# Nanobody variants against a bacterial ribonuclease HII

A helix-borne tyrosine is the most distinctive residue of this site on bacterial ribonuclease HII, an enzyme that cleaves RNA paired with DNA. In the starting complex, two loops of the 119-residue nanobody converge on it. The structures and binding effects described here, however plausible, are computed predictions and have not been measured.

Target sequence: MLASRKRDNTKVIAGVDEAGRGSLLGPVVAAAVIMDNALLARPDIRDSKSIGPSARERVFEFIYRNATSISVGVVSHRFIDRYNILNASLEAMKKAVLGLFPQPELVLVDGIHKIPLSIPQECIKKGDKLNKLISAASIVAKVYRDRIMLAYHNDYPVYNLAKNKGYPTKEHLRMLREHGPCSLHRYTFKGVRVNGQAH

Starting nanobody: EVQLVESGGGVVQPGGSLRLSCAASGSYFLLLNMYWYRQAAGIERELIATISLVGFAYYVDSVKGRFTISRDNSENTMYLQMNSLRAEDTGLYYCAADTYGTDAPPLYWGQGTLVTVSS

In silico complex, binder last:
Amino acid sequence: MLASRKRDNTKVIAGVDEAGRGSLLGPVVAAAVIMDNALLARPDIRDSKSIGPSARERVFEFIYRNATSISVGVVSHRFIDRYNILNASLEAMKKAVLGLFPQPELVLVDGIHKIPLSIPQECIKKGDKLNKLISAASIVAKVYRDRIMLAYHNDYPVYNLAKNKGYPTKEHLRMLREHGPCSLHRYTFKGVRVNGQAH
Amino acid sequence: EVQLVESGGGVVQPGGSLRLSCAASGSYFLLLNMYWYRQAAGIERELIATISLVGFAYYVDSVKGRFTISRDNSENTMYLQMNSLRAEDTGLYYCAADTYGTDAPPLYWGQGTLVTVSS
């Protein structure tokens, strides 16, 4: 009798984060995750940049198998160029949250900007390091974006996207000078238009 | 432009099983959210199952526990395993997809594959 009542009071809370904001190429990807706190008490669930690629894939599999809900929002480089990276990130997060089942009662958002939704939100600066649910979202977003970049690498191998994920490494910037940008590049970003002015 | 081709429809007795396939081309498969819809004669097309680009599946109550949606990114193909089929499952089954996520209607549709459940 009493045990069933305690379970009825569990709030539905989602964590949200994005990946790919600083890349010169391809989409920004956001992920939203609903997952029980007890399942998040693992030391290997931490911000996606602090764990290696093979560990990240293993933690992603754990999250995938144990989360109540996972959703991913993808916003294209064309949207980024049209509406800027901040608005693109928030749009990706909106799409990720709207794809969750059930709908969250509270959204924990990495960063300082609220998602354009009426759902109650708490923005947490450096939330991917400070909150395990946001950390889980960061891992999902990173793993999924990396898979997209690997697929793009197969079509555009000259930029070495499988390794640099579109970020402005010395190699990527050199390839931009030598070969020019491809159709997936974010043309409004610094370094993409060699010898040109911004817009 | 995404192109979707369904296959696997046919005639089956009540309680039987069928497996539908949807082959996708013309875009990166891993960017697709994918859906199965069905349409019985004289009724509007209804959503029955979704699979997100990360492989997370959702079902309407009428098929939950009987149908399984899955995707194979190496084959660029989505599947619908239909078990314990009922007469009410008879209809035209459509594969659908979109590339930008979660709150838009599907932008791309297959031509449909017919499933008939009859004695």

Numbering is sequential along each chain and follows no antibody scheme. The central tyrosine, target Tyr144, hydrogen bonds to the backbones of binder Leu30 in CDR1 and Leu53 in CDR2. Each design is compared with the baseline, the best design up to that point.

## 1. Tyr100→Ala

In the starting nanobody, Tyr100 of CDR3 rests against target Ser76. Cutting it back to alanine is predicted to be advantageous, and this design becomes the baseline.

Ala100 contacts target Val74 instead, and binder Leu31 also reaches that valine. Removing the large ring probably lets both loops settle against this hydrophobic spot.

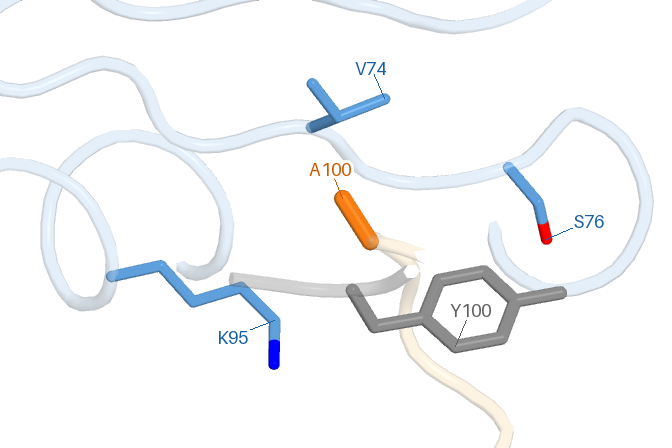
Tyr100→Ala near target Val74, Ser76 and Lys95, with the old side chain in gray, the new one in orange and target residues in blue. Dashes in these pictures mark polar contacts in a single prediction; the discussion ignores those that don't recur across predictions.

## 2. Tyr28→Asn

Tyr28 in CDR1 lies against target Ala151, Tyr152 and Asp155 and hydrogen bonds to the aspartate. With asparagine here, the design ranks worse, and the baseline stands.

The variant has no reliably modelled pose, so its contacts cannot be described. Asparagine can form hydrogen bonds, but it presumably lacks the reach and broad surface of the tyrosine.

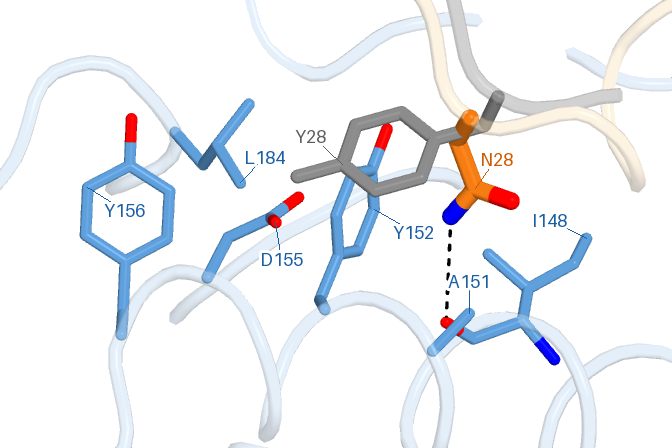
Tyr28→Asn, with target residues including Ala151, Tyr152 and Asp155.

## 3. Leu31→Tyr

Leu31 of CDR1 touches two aliphatic target residues, Val74 and Ile148. Predicted affinity falls sharply when tyrosine replaces it, so leucine is kept.

No dependable binding arrangement emerges. One possible reason is that a long, rigid ring with a polar tip cannot fit the space that leucine occupies.

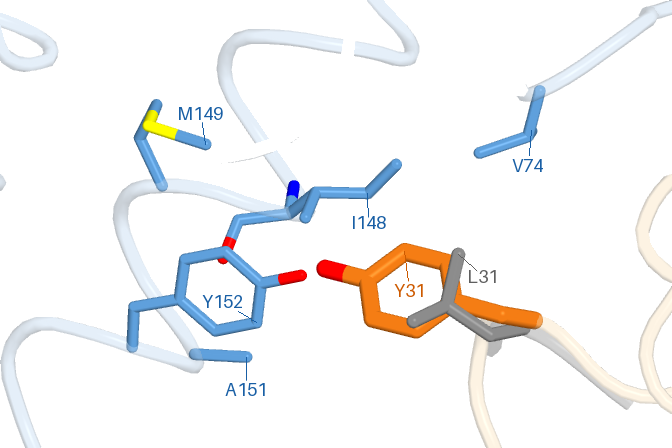
Leu31→Tyr laid onto the earlier design's pose, near target Val74, Ile148 and Tyr152.

## 4. Tyr59→Arg

Tyr59 in CDR2 makes no consistent contact with the target. Arginine is predicted to be tolerated, with little change in rank, and the mutation is not carried forward.

Arg59 likewise has no steady partner, although binder Phe56 picks up a contact with target Thr68. The position appears to contribute little to the interface.

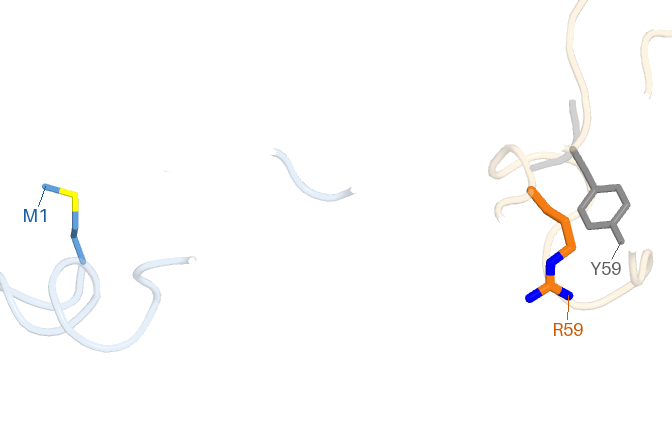
Tyr59→Arg, shown with target Met1.

## 5. Tyr28→Thr

Threonine replaces the binder tyrosine that covers target Ala151 and Tyr152 and bonds to Asp155. The mutation is strongly disfavored by the calculation and is set aside.

The nanobody cannot be placed with confidence. Threonine retains a hydroxyl but holds it close to the backbone, which suggests that a hydroxyl without the ring is insufficient.

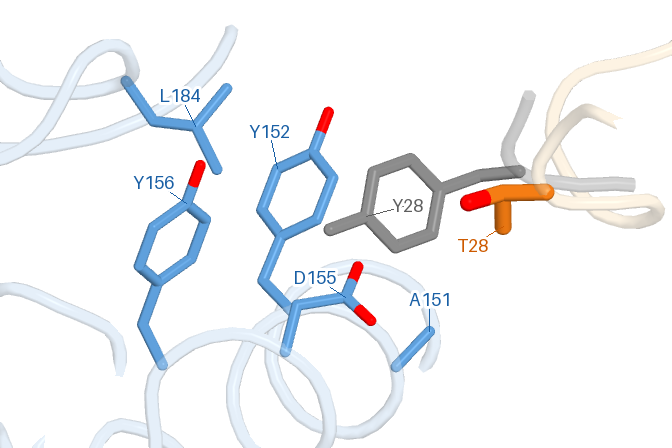
Tyr28→Thr beside target Ala151, Tyr152 and Asp155.

## 6. Leu30→Pro

Binder Leu30 meets target Ile148 with its side chain and hydrogen bonds to Tyr144 through its backbone. Proline is predicted to be severely damaging, leaving the baseline unchanged.

The resulting pose is too uncertain to interpret. Proline restricts the backbone and has no amide hydrogen, so it may distort CDR1 just where the loop approaches Tyr144.

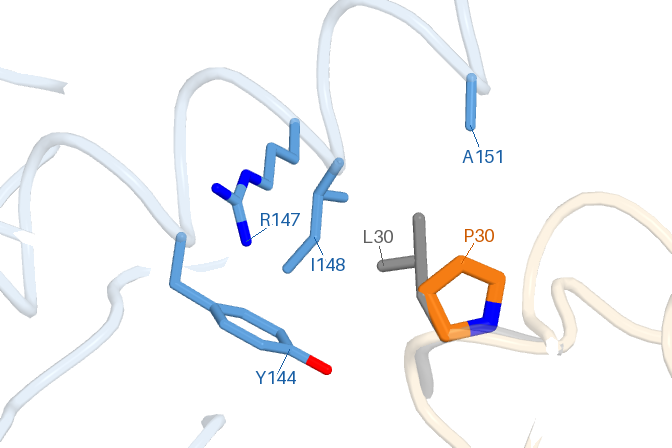
Leu30→Pro superimposed on the earlier design's pose, with target Tyr144, Arg147, Ile148 and Ala151.

## 7. Gly101→Asp

Gly101 in CDR3 forms a backbone-to-backbone hydrogen bond with target Val74. With aspartate, the modelled interface improves, and Asp101 joins Ala100 in the baseline.

The new residue lies against target Val74 and Ser76, while Ala100 loses its Val74 contact. Binder Asp103 gains a salt bridge to target Lys95, although it also approaches the like-charged Glu91. The benefit may come from a repositioning of CDR3 as well as from the added side chain.

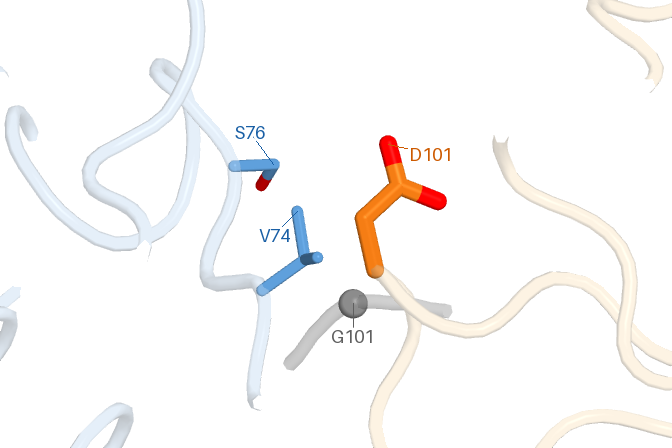
Gly101→Asp next to target Val74 and Ser76.

## 8. Leu53→Val

Leu53 of CDR2 sits against target Val72 and Tyr144, with its backbone bonded to the tyrosine. The valine design ranks far worse and is dropped.

Val53 keeps the same partners, and binder Ala100 regains target Val74, so the contacts do not explain the loss. The shorter, β-branched side chain may fill the space less well.

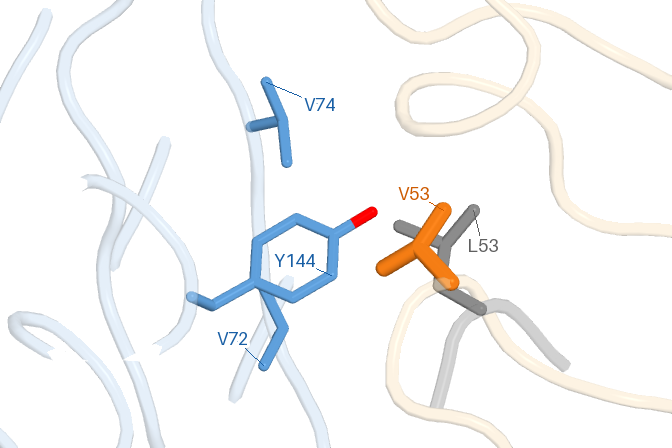
Leu53→Val with target Val72, Val74 and Tyr144.

## 9. Asp101→Thr

Binder Asp101, which touches target Val74 and Ser76, is changed to threonine. Predicted affinity falls, and aspartate stays.

Thr101 touches the same two residues, and binder Ala100 again reaches Val74. These contacts offer no clear cause, though the charge or shape of aspartate may suit the loop better.

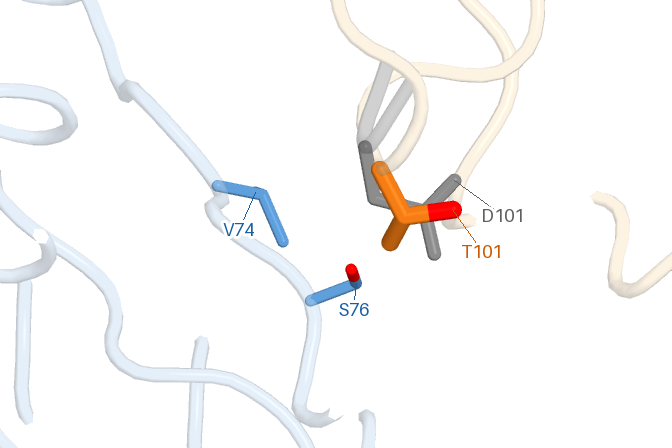
Asp101→Thr alongside target Val74 and Ser76.

## 10. Ser52→Asn

Ser52 lies in CDR2 and has no stable contact with the target. On mutation to asparagine, predicted affinity rises substantially, and the baseline now carries Asn52, Ala100 and Asp101.

Asn52 hydrogen bonds to the backbone of target Ile70, a strand residue. Its amide probably spans a gap that the shorter serine cannot, adding a polar anchor beside the hydrophobic contacts of CDR2.

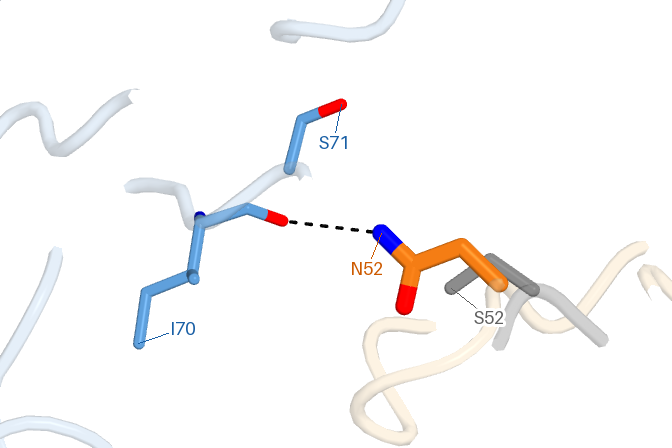
Ser52→Asn near target Ile70 and Ser71.

## 11. Leu30→Val

In the current baseline, binder Leu30 packs against both Tyr144 and Ile148 of the target. Valine is disfavored by the calculation and is not adopted.

Val30 preserves the backbone hydrogen bond and the Ile148 contact but no longer packs against Tyr144. A new contact between binder Leu31 and target Tyr152 apparently does not make up for the shorter reach.

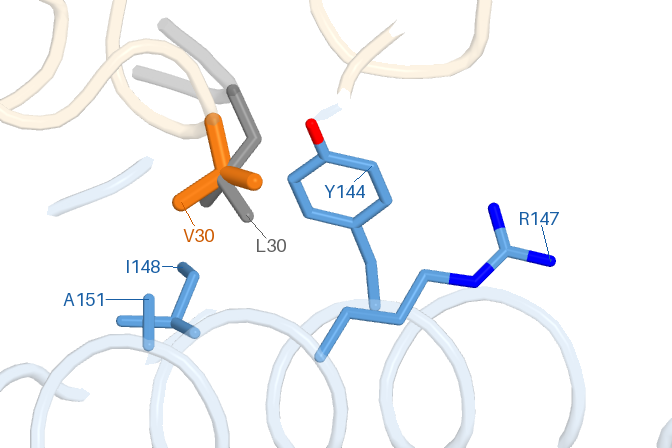
Leu30→Val among target Tyr144, Arg147, Ile148 and Ala151.

## 12. Leu53→Tyr

Tyrosine is introduced at binder Leu53, which contacts target Val72 and Tyr144. The modelled interface deteriorates markedly, so leucine remains.

Tyr53 holds those contacts and the backbone hydrogen bond and extends to target Val74, but binder Leu30 loses its packing against Tyr144. The ring may crowd the junction of the two loops. Together with the valine result, this suggests a space closely matched to leucine.

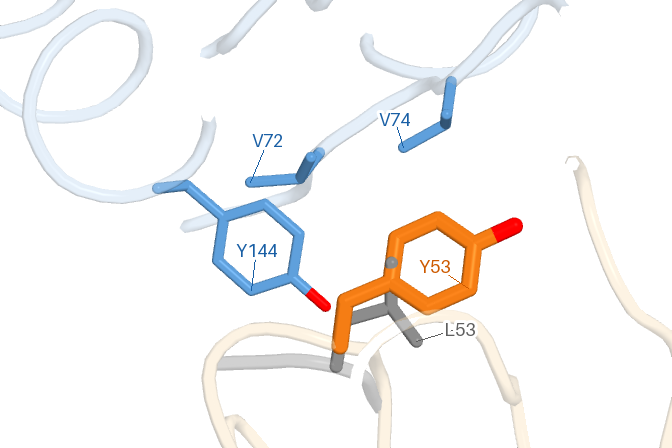
Leu53→Tyr beside target Val72, Val74 and Tyr144.

## 13. Gly55→Tyr

Gly55 in CDR2 only grazes target Tyr64. A tyrosine here is predicted to be highly damaging, and glycine is retained.

Tyr55 packs against Tyr64 and makes a backbone hydrogen bond to it, but the bond between binder Leu53 and target Tyr144 disappears. Glycine may permit a loop shape that supports this more central interaction.

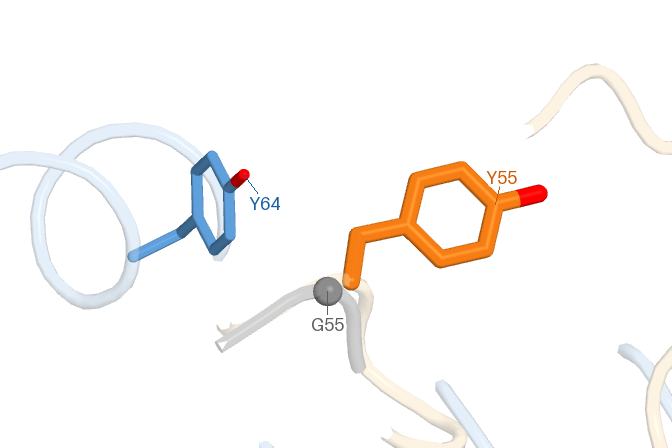
Gly55→Tyr, shown with target Tyr64.

## 14. Tyr58→Trp

Tyr58 of CDR2 hydrogen bonds to target Ser69 and leans on target Phe101. The tryptophan design ranks about level with the baseline, which stays as it is.

Trp58 has no persistent target contact. Since losing both interactions costs so little, they are probably peripheral.

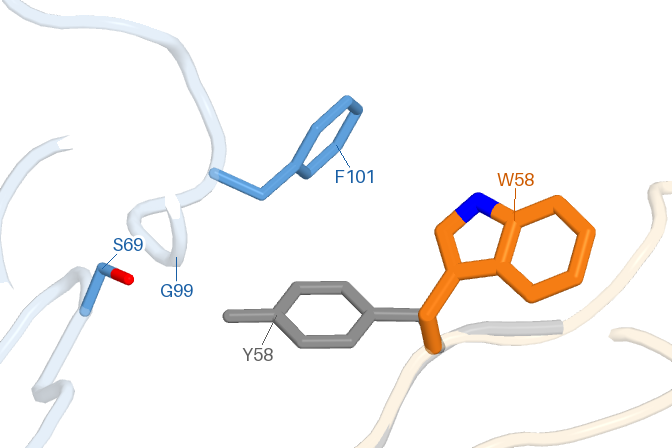
Tyr58→Trp with target Ser69, Gly99 and Phe101.

## 15. Leu30→Ala

Alanine removes most of the binder side chain that lies on target Tyr144 and Ile148. Predicted affinity falls steeply, and the mutation is discarded.

Ala30 keeps only the backbone hydrogen bond. Binder Tyr28, Leu31 and Val54 lose contacts with target Ala151, Val74 and Ile70, respectively, although Ala100 regains Val74. Leu30 thus seems to help seat its neighbors, consistent with the smaller penalty for valine.

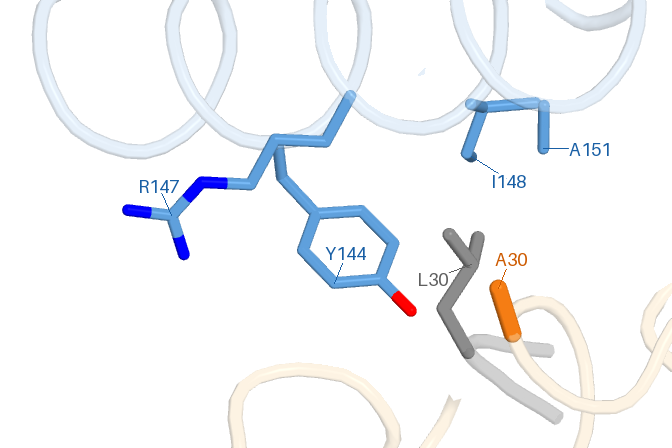
Leu30→Ala near target Tyr144, Arg147, Ile148 and Ala151.

## 16. Tyr28→Ser

Serine takes the place of binder Tyr28, the partner of target Ala151, Tyr152 and Asp155. This design ranks worse, and tyrosine is kept.

Ser28 makes no lasting contact, and binder Leu30 loses its packing against target Tyr144 and Ile148. As with asparagine and threonine, the likely problem is the absence of a ring that holds CDR1 against the helix.

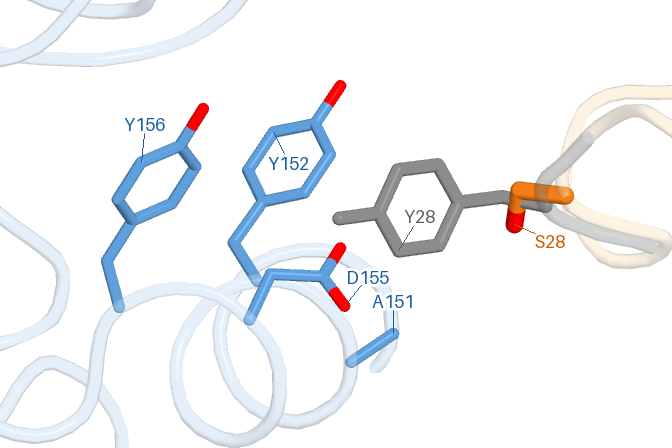
Tyr28→Ser with target Ala151, Tyr152, Asp155 and Tyr156.

## The best design and what the target wants

Design 10 is the best overall. It combines Ser52→Asn, Tyr100→Ala and Gly101→Asp, ranks far better than the starting nanobody, and has a confidently predicted interface.

Final sequence: EVQLVESGGGVVQPGGSLRLSCAASGSYFLLLNMYWYRQAAGIERELIATINLVGFAYYVDSVKGRFTISRDNSENTMYLQMNSLRAEDTGLYYCAADTADTDAPPLYWGQGTLVTVSS

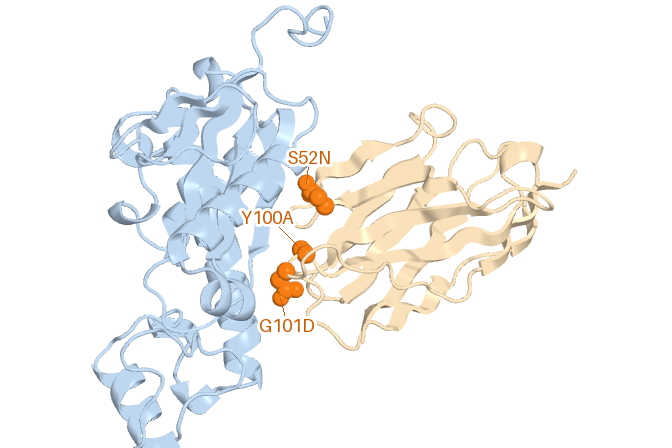
The whole final complex, with the target in pale blue, the binder in pale orange and the side chains of Asn52, Ala100 and Asp101 as orange spheres.

The predictions favor a closely fitted hydrophobic center around target Val72, Val74, Tyr144 and Ile148. Binder leucines 30, 31 and 53 supply it along with Val54, while the backbones of residues 30 and 53 hydrogen bond to Tyr144. On one flank, the calculation prefers tyrosine at binder position 28, covering the helix and reaching target Asp155. On the other, it prefers asparagine at 52, bonding to the backbone of target Ile70, and glycine at 55. Binder Phe56 adds packing against target Tyr64, Ser69 and Ile70, though neither it nor Val54 is varied here.

In CDR3, the predictions favor alanine over tyrosine at 100 and aspartate over glycine or threonine at 101. The salt bridge from binder Asp103 to target Lys95 is absent from the final model, so it should not be relied on. Binder positions 58 and 59 each tolerate the one replacement examined.

The calculation argues against small polar residues at 28, shorter side chains or proline at 30, valine at 53, and tyrosine at 31, 53 or 55. Extra contacts from a larger side chain bring no predicted benefit in the designs where interactions with target Tyr144 are lost.